Antibody Fv design against pea non-specific lipid-transfer protein 1

The target is non-specific lipid-transfer protein 1 from pea (Pisum sativum), a small, disulfide-rich helical protein. The site is mostly helix surface, with a few loop residues, and many of its side chains are small.

Target sequence: ALSCGTVSADMAPCVTYLQAPNNASPPPPCCAGVKKLLAAATTTPDRQAACNCLKSAAGSIPKLNTNNAAALPGKCGVSIPYKISTSTNCNTVR

Starting Fv: VH: QVQLVQSGAEVKKPGASVKVSCKASGYTFTYYTIHWVRQAPGQGLEWMGRIVIVNDYTKYAPRLQDRVTMTRDTSTSTVYMELSSLRSEDTAVYYCARGYWIPGEGFDVWGQGTTVTVSS VL: DVVMTQSPLSLPVTLGQPASISCKSSQSLDYDGLGAYLNWFQQRPGQSPRRLIYKASNRASGVPDRFSGSGSGTDFTLKISRVEAEDVGVYYCMQERHTPYTFGQGTRLEIK

Co-folded model of the target and the binder:
Amino acid sequence: ALSCGTVSADMAPCVTYLQAPNNASPPPPCCAGVKKLLAAATTTPDRQAACNCLKSAAGSIPKLNTNNAAALPGKCGVSIPYKISTSTNCNTVR
Amino acid sequence: QVQLVQSGAEVKKPGASVKVSCKASGYTFTYYTIHWVRQAPGQGLEWMGRIVIVNDYTKYAPRLQDRVTMTRDTSTSTVYMELSSLRSEDTAVYYCARGYWIPGEGFDVWGQGTTVTVSS
Amino acid sequence: DVVMTQSPLSLPVTLGQPASISCKSSQSLDYDGLGAYLNWFQQRPGQSPRRLIYKASNRASGVPDRFSGSGSGTDFTLKISRVEAEDVGVYYCMQERHTPYTFGQGTRLEIK
């Protein structure tokens, strides 16, 4: 099953992008991590776990830019079945 | 292999400061968090704080907040913990420990500990 | 601060017999969808702590299967199914749900 340790490792390169002003670009290792996370999250429980891990991260990303979080899949050229947001109800993620 | 190696023992007088180093090897330093935990002689463990390496974000235990500073040098893969205005009750073994920046999975690698003795 | 209370504080055990350590928190450690943020560490005499269990019930790599953890909310248990000589040491629970992270007082396990 997908763990927060896996999410943490995959998303660590994205932390500075998530704190940057609007219209920043995620660095290449960040997009590589997003793609790796998506490949690992193959089931609905996996995607819900990833969602919950990212909500739990709020205390470790001061001044999280929610616009950058929402834009991240598109900027990395991927599609996901849910929005990446600290406010998402992860139980609704399919 | 994944290792955290700490600087050697220190003897200090009350009122001084101590700076303990923790050098990481065998993993991508910036993807993790380093915690500091201390243990007074014959006592249990006390969490002092953590530093998230990638963004230099620190969180300190409130009871130490005014006296502790944690910093990192990514070029040497080293974390430092500085404790100022030392008192005899600060005598302890100080450990650094690695965790993930998203909390919940504990500390999977610990340094060997650094003994700090504060005496007049 | 979340108060973590371990019992017993001293645990003499006959070699080969089971051991059980309780840890109670003053606040729930559950996070919906992620389990409980309760970890167990072992500190053998003269050594650094080592992680045994994370998120209440997940055994860390290299930890023998005679160690198991259980519990949720505020009540947690570490069990050793058959105590061996190398199990001597102090066992700590630690909560990682709320900063500052806090440890139990420790349970000293001895062979009697």

Every structure here is a computed model, and each outcome reflects a prediction about the interface, not a measured affinity. Numbering is sequential along each chain and follows no antibody scheme. Binder residues are marked heavy or light, and all others belong to the target.

In the starting model, heavy W101 and I102 of CDR-H3 sit over target S8, with heavy Y100 and E105 toward target G5. CDR-H1 meets target A12 and P13, CDR-H2 reaches V15, Q19 and P62, and CDR-L1 lies by C4, N52, C53 and S56. Each step mutates the incumbent, the best design so far.

Step 1. Heavy Y100F ranks better than the starting design. Both rings rest against target G5 and S8, and the tyrosine hydroxyl has no hydrogen bond to the target, so it appears dispensable. The unchanged contacts do not explain why removing it helps. This design becomes the incumbent.

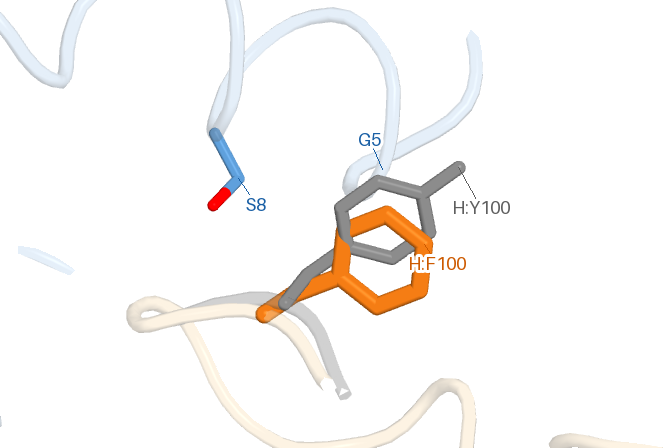
Heavy Y100F beside target G5 and S8, with the old side chain gray, the new one orange and target residues blue. The close-ups each come from a single predicted structure, whose polar contacts are dashed; the text goes by what most predictions agree on, which may be fewer bonds.

Step 2. With heavy Y31F/W101F/E105L, computed binding goes down sharply. Heavy F101 keeps the tryptophan's packing partners but loses its side-chain hydrogen bonding to target S8. Heavy L105 still touches target C4 but cannot hydrogen-bond to the C4 and G5 backbone, while heavy F31 trades target A12 for A9. CDR-H2 also loses contact with target V15 and P62. The missing hydrogen bonds are a plausible cause, though no mutation is isolated. The incumbent stays.

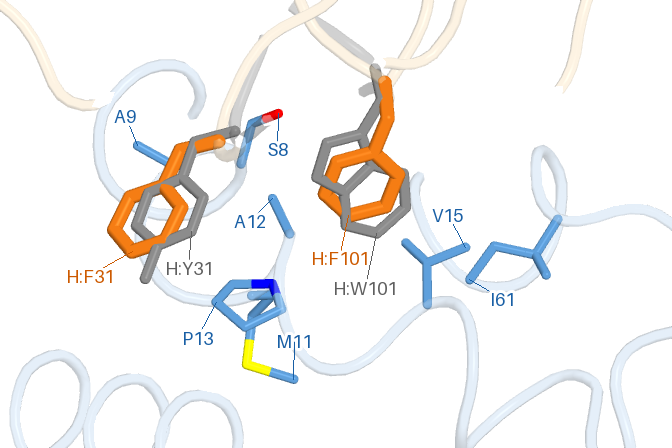
Heavy W101F and Y31F with target S8, A9, M11, A12, P13, V15 and I61.

Step 3. Heavy N55I/Y57D/F100H is predicted to improve binding. In CDR-H2, heavy I55 replaces a hydrogen bond to target Q19 with packing and stays against V15, a nonpolar neighbor that may suit isoleucine better. Heavy D57 keeps the contact with target P62, and heavy H100 keeps a flat ring on G5 and S8. The credit belongs to the set, and all three mutations are carried forward.

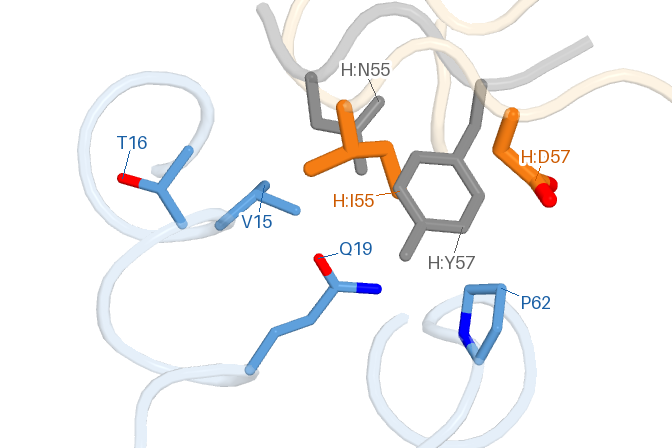
Heavy N55I and Y57D near target V15, T16, Q19 and P62.

Step 4. The predicted effect of light Y31K/D32E is slightly positive. In CDR-L1, light K31 only grazes target S56, where the tyrosine lay against it, and light position 32 remains at the fringe of target N52. These sparse contacts offer no clear reason for the gain. Both mutations join the incumbent.

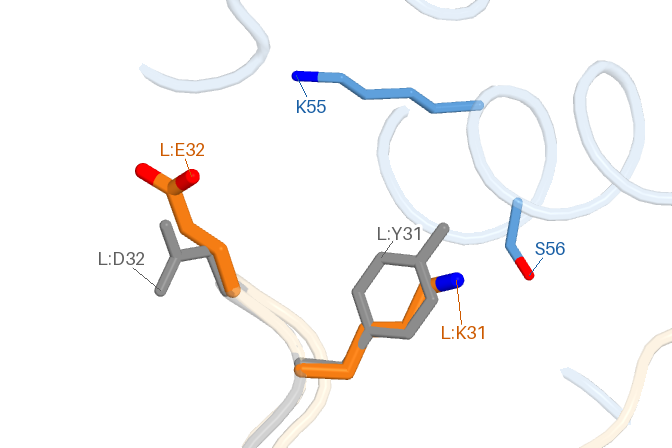
Light Y31K and D32E near target K55 and S56.

Step 5. Heavy Y31D with light Y37F ranks about level with the incumbent. Heavy D31 keeps target A12 but lets go of P13, and light F37 loses a marginal contact with S56. Elsewhere, heavy D57 leaves target P62 and heavy E105 settles against C4. Neither tyrosine seems essential in this background, but the pair is not kept.

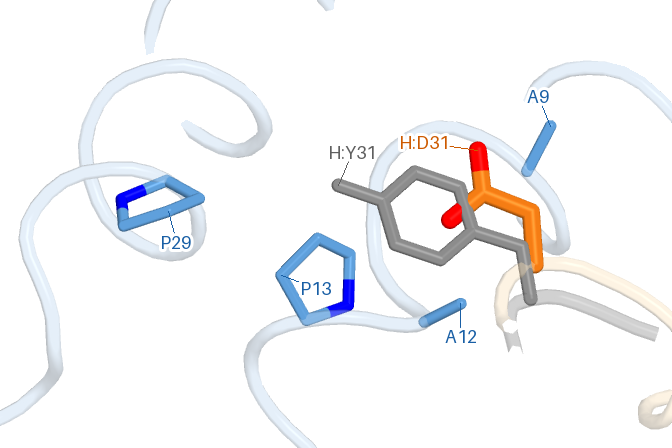
Heavy Y31D with target A9, A12, P13 and P29.

Step 6. Light E32R leaves computed binding essentially unchanged. Either side chain only brushes target N52, and tolerance of a charge reversal suggests that this position has no important charged partner. Heavy W101 gains target S60, while heavy D57 loses P62 and light L34 loses C4. The incumbent keeps its glutamate.

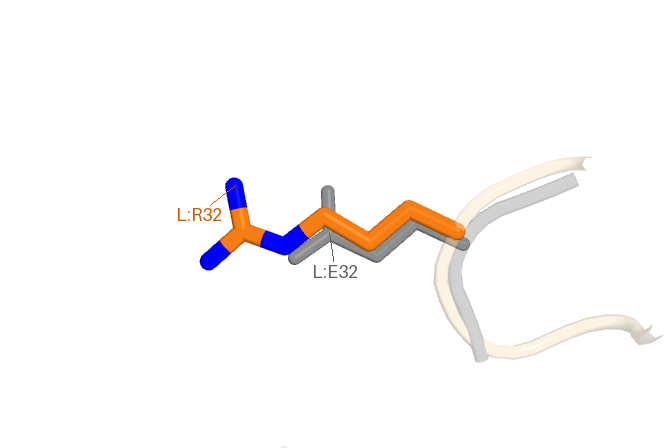
Light E32R, with no target residue close enough to be drawn.

Step 7. Heavy Y31D/W101F is about as likely to bind as the incumbent, by the model. Heavy D31 again gives up target P13. Heavy F101 covers the same patch as tryptophan, target S8, M11, A12, V15, A57 and I61, and its backbone still hydrogen-bonds to S8. Covering this patch may therefore matter more than the indole's own hydrogen bonding. That shifts suspicion for step 2 toward heavy E105L or Y31F, although the backgrounds differ. Neither mutation is adopted.

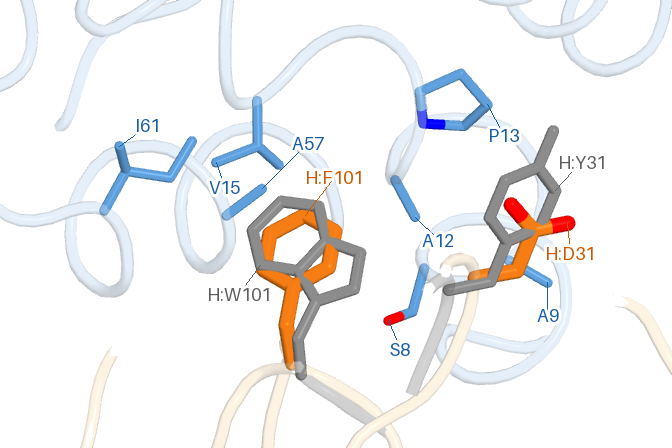
Heavy W101F and Y31D with target S8, A9, A12, P13, V15, A57 and I61.

Step 8. Heavy V54Y/I102V ranks far worse. Heavy Y54 leaves target V15 and lies against A12, P13 and T16. The shorter heavy V102 retains its backbone hydrogen bond to target S8 but exchanges V7 for S56. Each mutation thus gives up contact with a target valine, and poorer nonpolar fit at either place could account for the drop. Both are discarded.

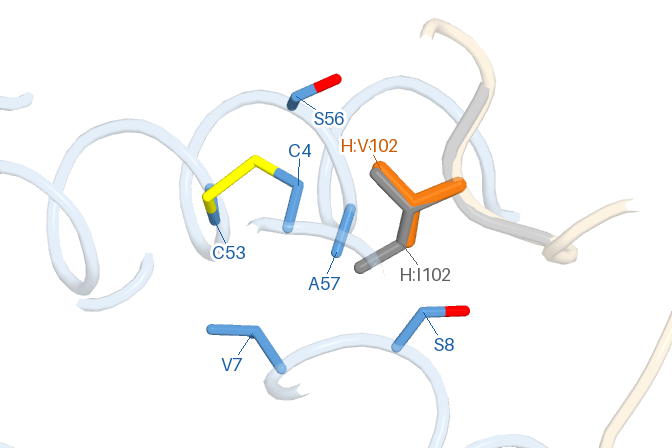
Heavy I102V among target C4, V7, S8, C53, S56 and A57.

Step 9. Heavy H100L is predicted to impair binding. Leucine reaches target S8 but no longer G5. The backbones of heavy W101 and I102 also lose their hydrogen bonds to S8, and heavy E105 loses its bond to the target C4 backbone. A branched side chain in place of a flat ring probably disturbs how CDR-H3 sits on the helix. A new hydrogen bond from light K31 to target S56 does not compensate, and histidine stays.

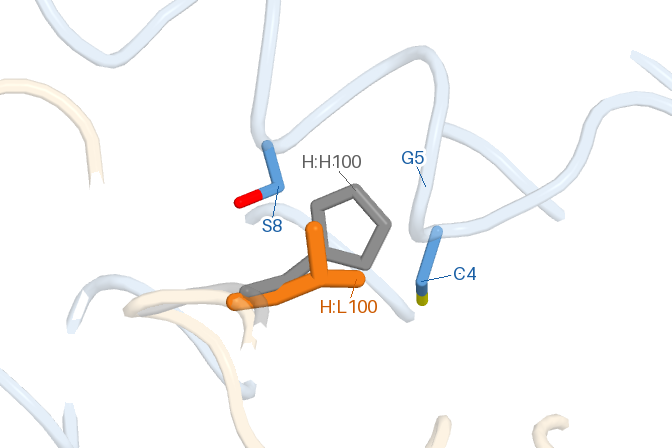
Heavy H100L beside target C4, G5 and S8.

Step 10. For heavy Y31D/I55S, the predicted effect is negative. Heavy D31 holds only target A12, and heavy S55 merely skims V15, T16 and Q19, where isoleucine fits against V15 and Q19. Since heavy Y31D is tolerated in steps 5 and 7, lost packing at heavy 55 is the likelier cause, though that mutation is not tested alone. The incumbent is unchanged.

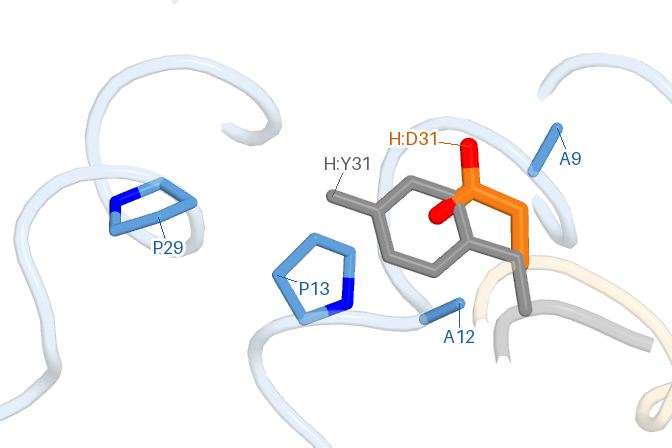
Heavy Y31D near target A9, A12, P13 and P29.

Step 11. Heavy V54I/H100Y/W101F makes no appreciable difference to the ranking. Heavy I54 keeps target V15 and adds T16, and heavy Y100 preserves the ring contact with G5 and S8. Heavy F101 loses target M11 and the indole's hydrogen bonding but holds the rest of the patch. Each replacement stays within its aliphatic or aromatic class, which may explain the tolerance. None is carried forward.

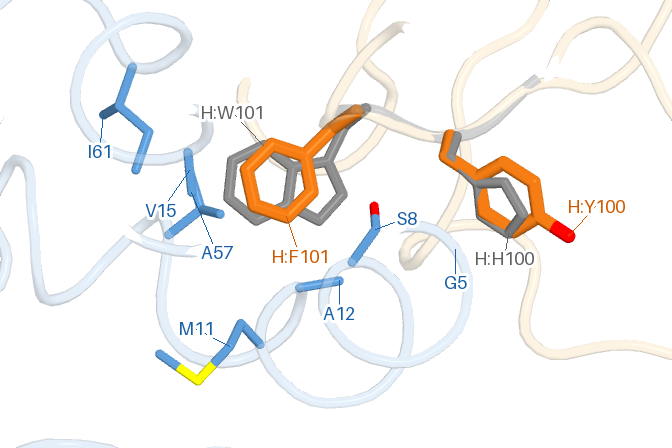
Heavy W101F and H100Y with target G5, S8, M11, A12, V15, A57 and I61.

Step 12. Computed binding goes down slightly with heavy D57L/H100S. Heavy L57 meets target P62 as aspartate does, while heavy S100 hardly reaches G5 and S8. The loss may reflect the missing ring, though the two mutations are not separated. Unlike leucine at heavy 100, serine leaves the neighboring hydrogen bonds intact, perhaps explaining the milder cost. The incumbent stands.

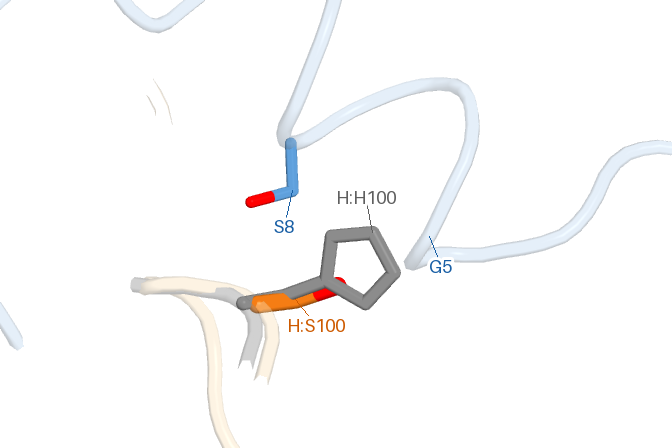
Heavy H100S beside target G5 and S8.

Step 13. Heavy I55L/D57Y/W101L is less likely to bind, by the model. Heavy L55 and Y57 preserve the CDR-H2 contacts, with the leucine also reaching target P62. Heavy L101, however, touches only target S8 and V15 and makes no hydrogen bond to S8, and heavy H100 loses S8 as well. Leucine probably covers too little of the central patch, although the other mutations may contribute. The set is dropped.

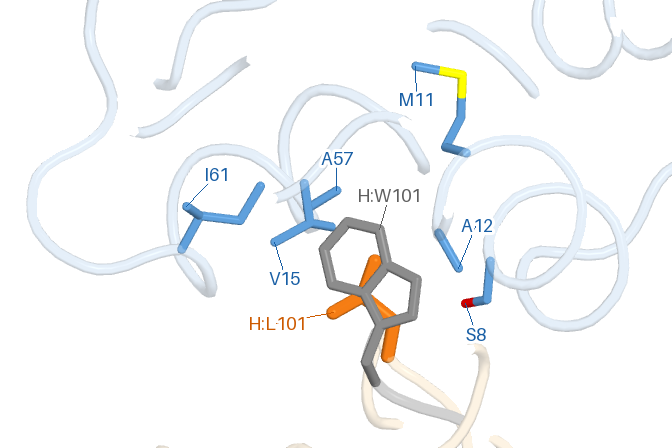
Heavy W101L with target S8, M11, A12, V15, A57 and I61.

Step 14. The predicted effect of heavy W101N/I102K is strongly negative. The model cannot place this variant on the target with confidence, so its contacts cannot be interpreted. The mutations put an amide and a positive charge where the incumbent meets target V7, M11, V15, A57 and I61, a likely mismatch with that nonpolar surface. The incumbent is retained.

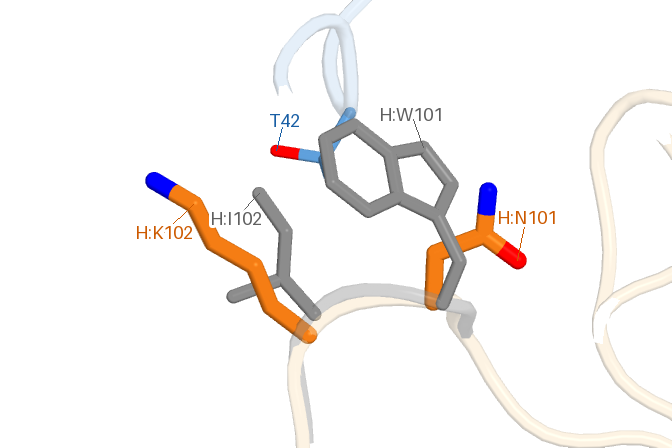
Heavy W101N and I102K near target T42, with the old binder laid onto the new pose.

Step 15. Heavy H100F with light K31D ranks about the same as the incumbent. Heavy F100 lies on target G5 and S8 as histidine does, and light D31 loses only a faint contact with S56. Unless the two effects cancel, either ring serves at heavy 100 and light 31 does not need a positive charge. The pair is not taken up.

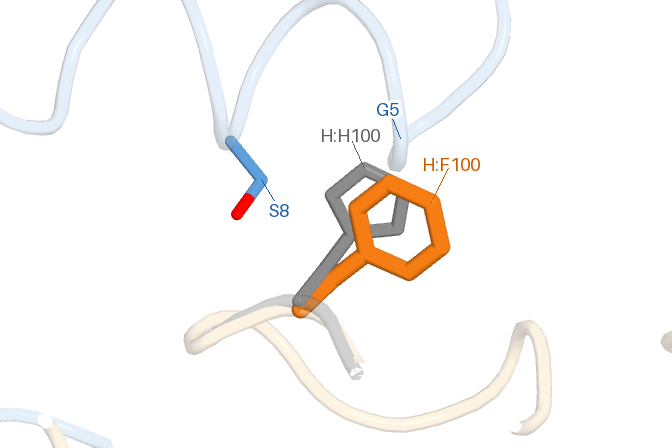
Heavy H100F beside target G5 and S8.

Step 16. Heavy Y31I/W101H is predicted to impair binding severely. Heavy I31 trades target P13 for A9. Heavy H101 keeps its backbone hydrogen bond to target S8, but its packing shrinks to A12 alone. Heavy H100 also leaves S8, and heavy I102 loses V7 and its bond to S8 while picking up C4 and C53. A small polar ring seems a poor substitute at heavy 101, though heavy Y31I may share responsibility. Neither mutation is kept.

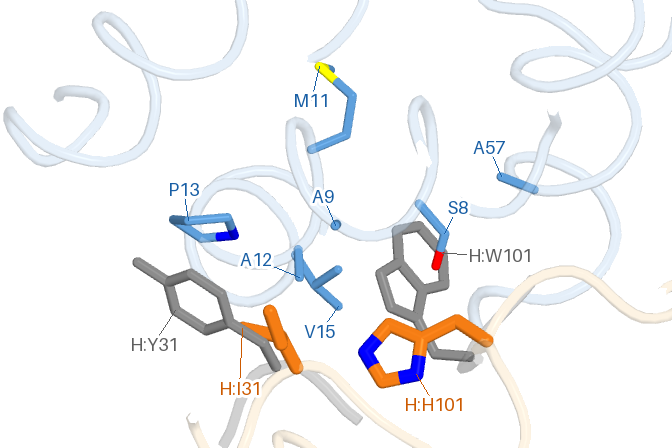
Heavy W101H and Y31I with target S8, A9, M11, A12, P13, V15 and A57.

The best design overall is the incumbent from step 4, carrying heavy N55I/Y57D/Y100H and light Y31K/D32E relative to the start. It ranks far better than the starting Fv, and its interface is predicted with confidence.

Final Fv: VH: QVQLVQSGAEVKKPGASVKVSCKASGYTFTYYTIHWVRQAPGQGLEWMGRIVIVIDDTKYAPRLQDRVTMTRDTSTSTVYMELSSLRSEDTAVYYCARGHWIPGEGFDVWGQGTTVTVSS VL: DVVMTQSPLSLPVTLGQPASISCKSSQSLDKEGLGAYLNWFQQRPGQSPRRLIYKASNRASGVPDRFSGSGSGTDFTLKISRVEAEDVGVYYCMQERHTPYTFGQGTRLEIK

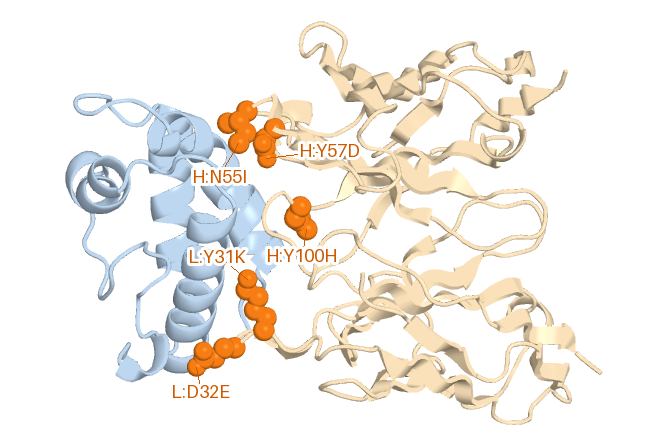
The whole final complex, with the target pale blue, the binder pale orange and side chains that differ from the start as orange spheres.

The predictions favor an interface centered on CDR-H3, with its backbone hydrogen-bonded to target S8. Heavy 101 suits a large aromatic side chain, tryptophan or phenylalanine, spanning the patch around target A12, V15, A57 and I61. Heavy 100 suits a flat ring over target G5 and S8, with histidine and phenylalanine best supported. On evidence from combined mutations only, the predictions also favor isoleucine at heavy 102, glutamate at heavy 105 to bond with the target C4 and G5 backbone, and aliphatic residues at heavy 54 and 55 against target V15. Heavy 31 and light 31, 32 and 37 appear more permissive.

The clearest single choice to avoid is leucine at heavy 100. Designs also rank worse when they include leucine, histidine or asparagine at heavy 101, valine or lysine at heavy 102, leucine at heavy 105, tyrosine at heavy 54 or serine at heavy 55.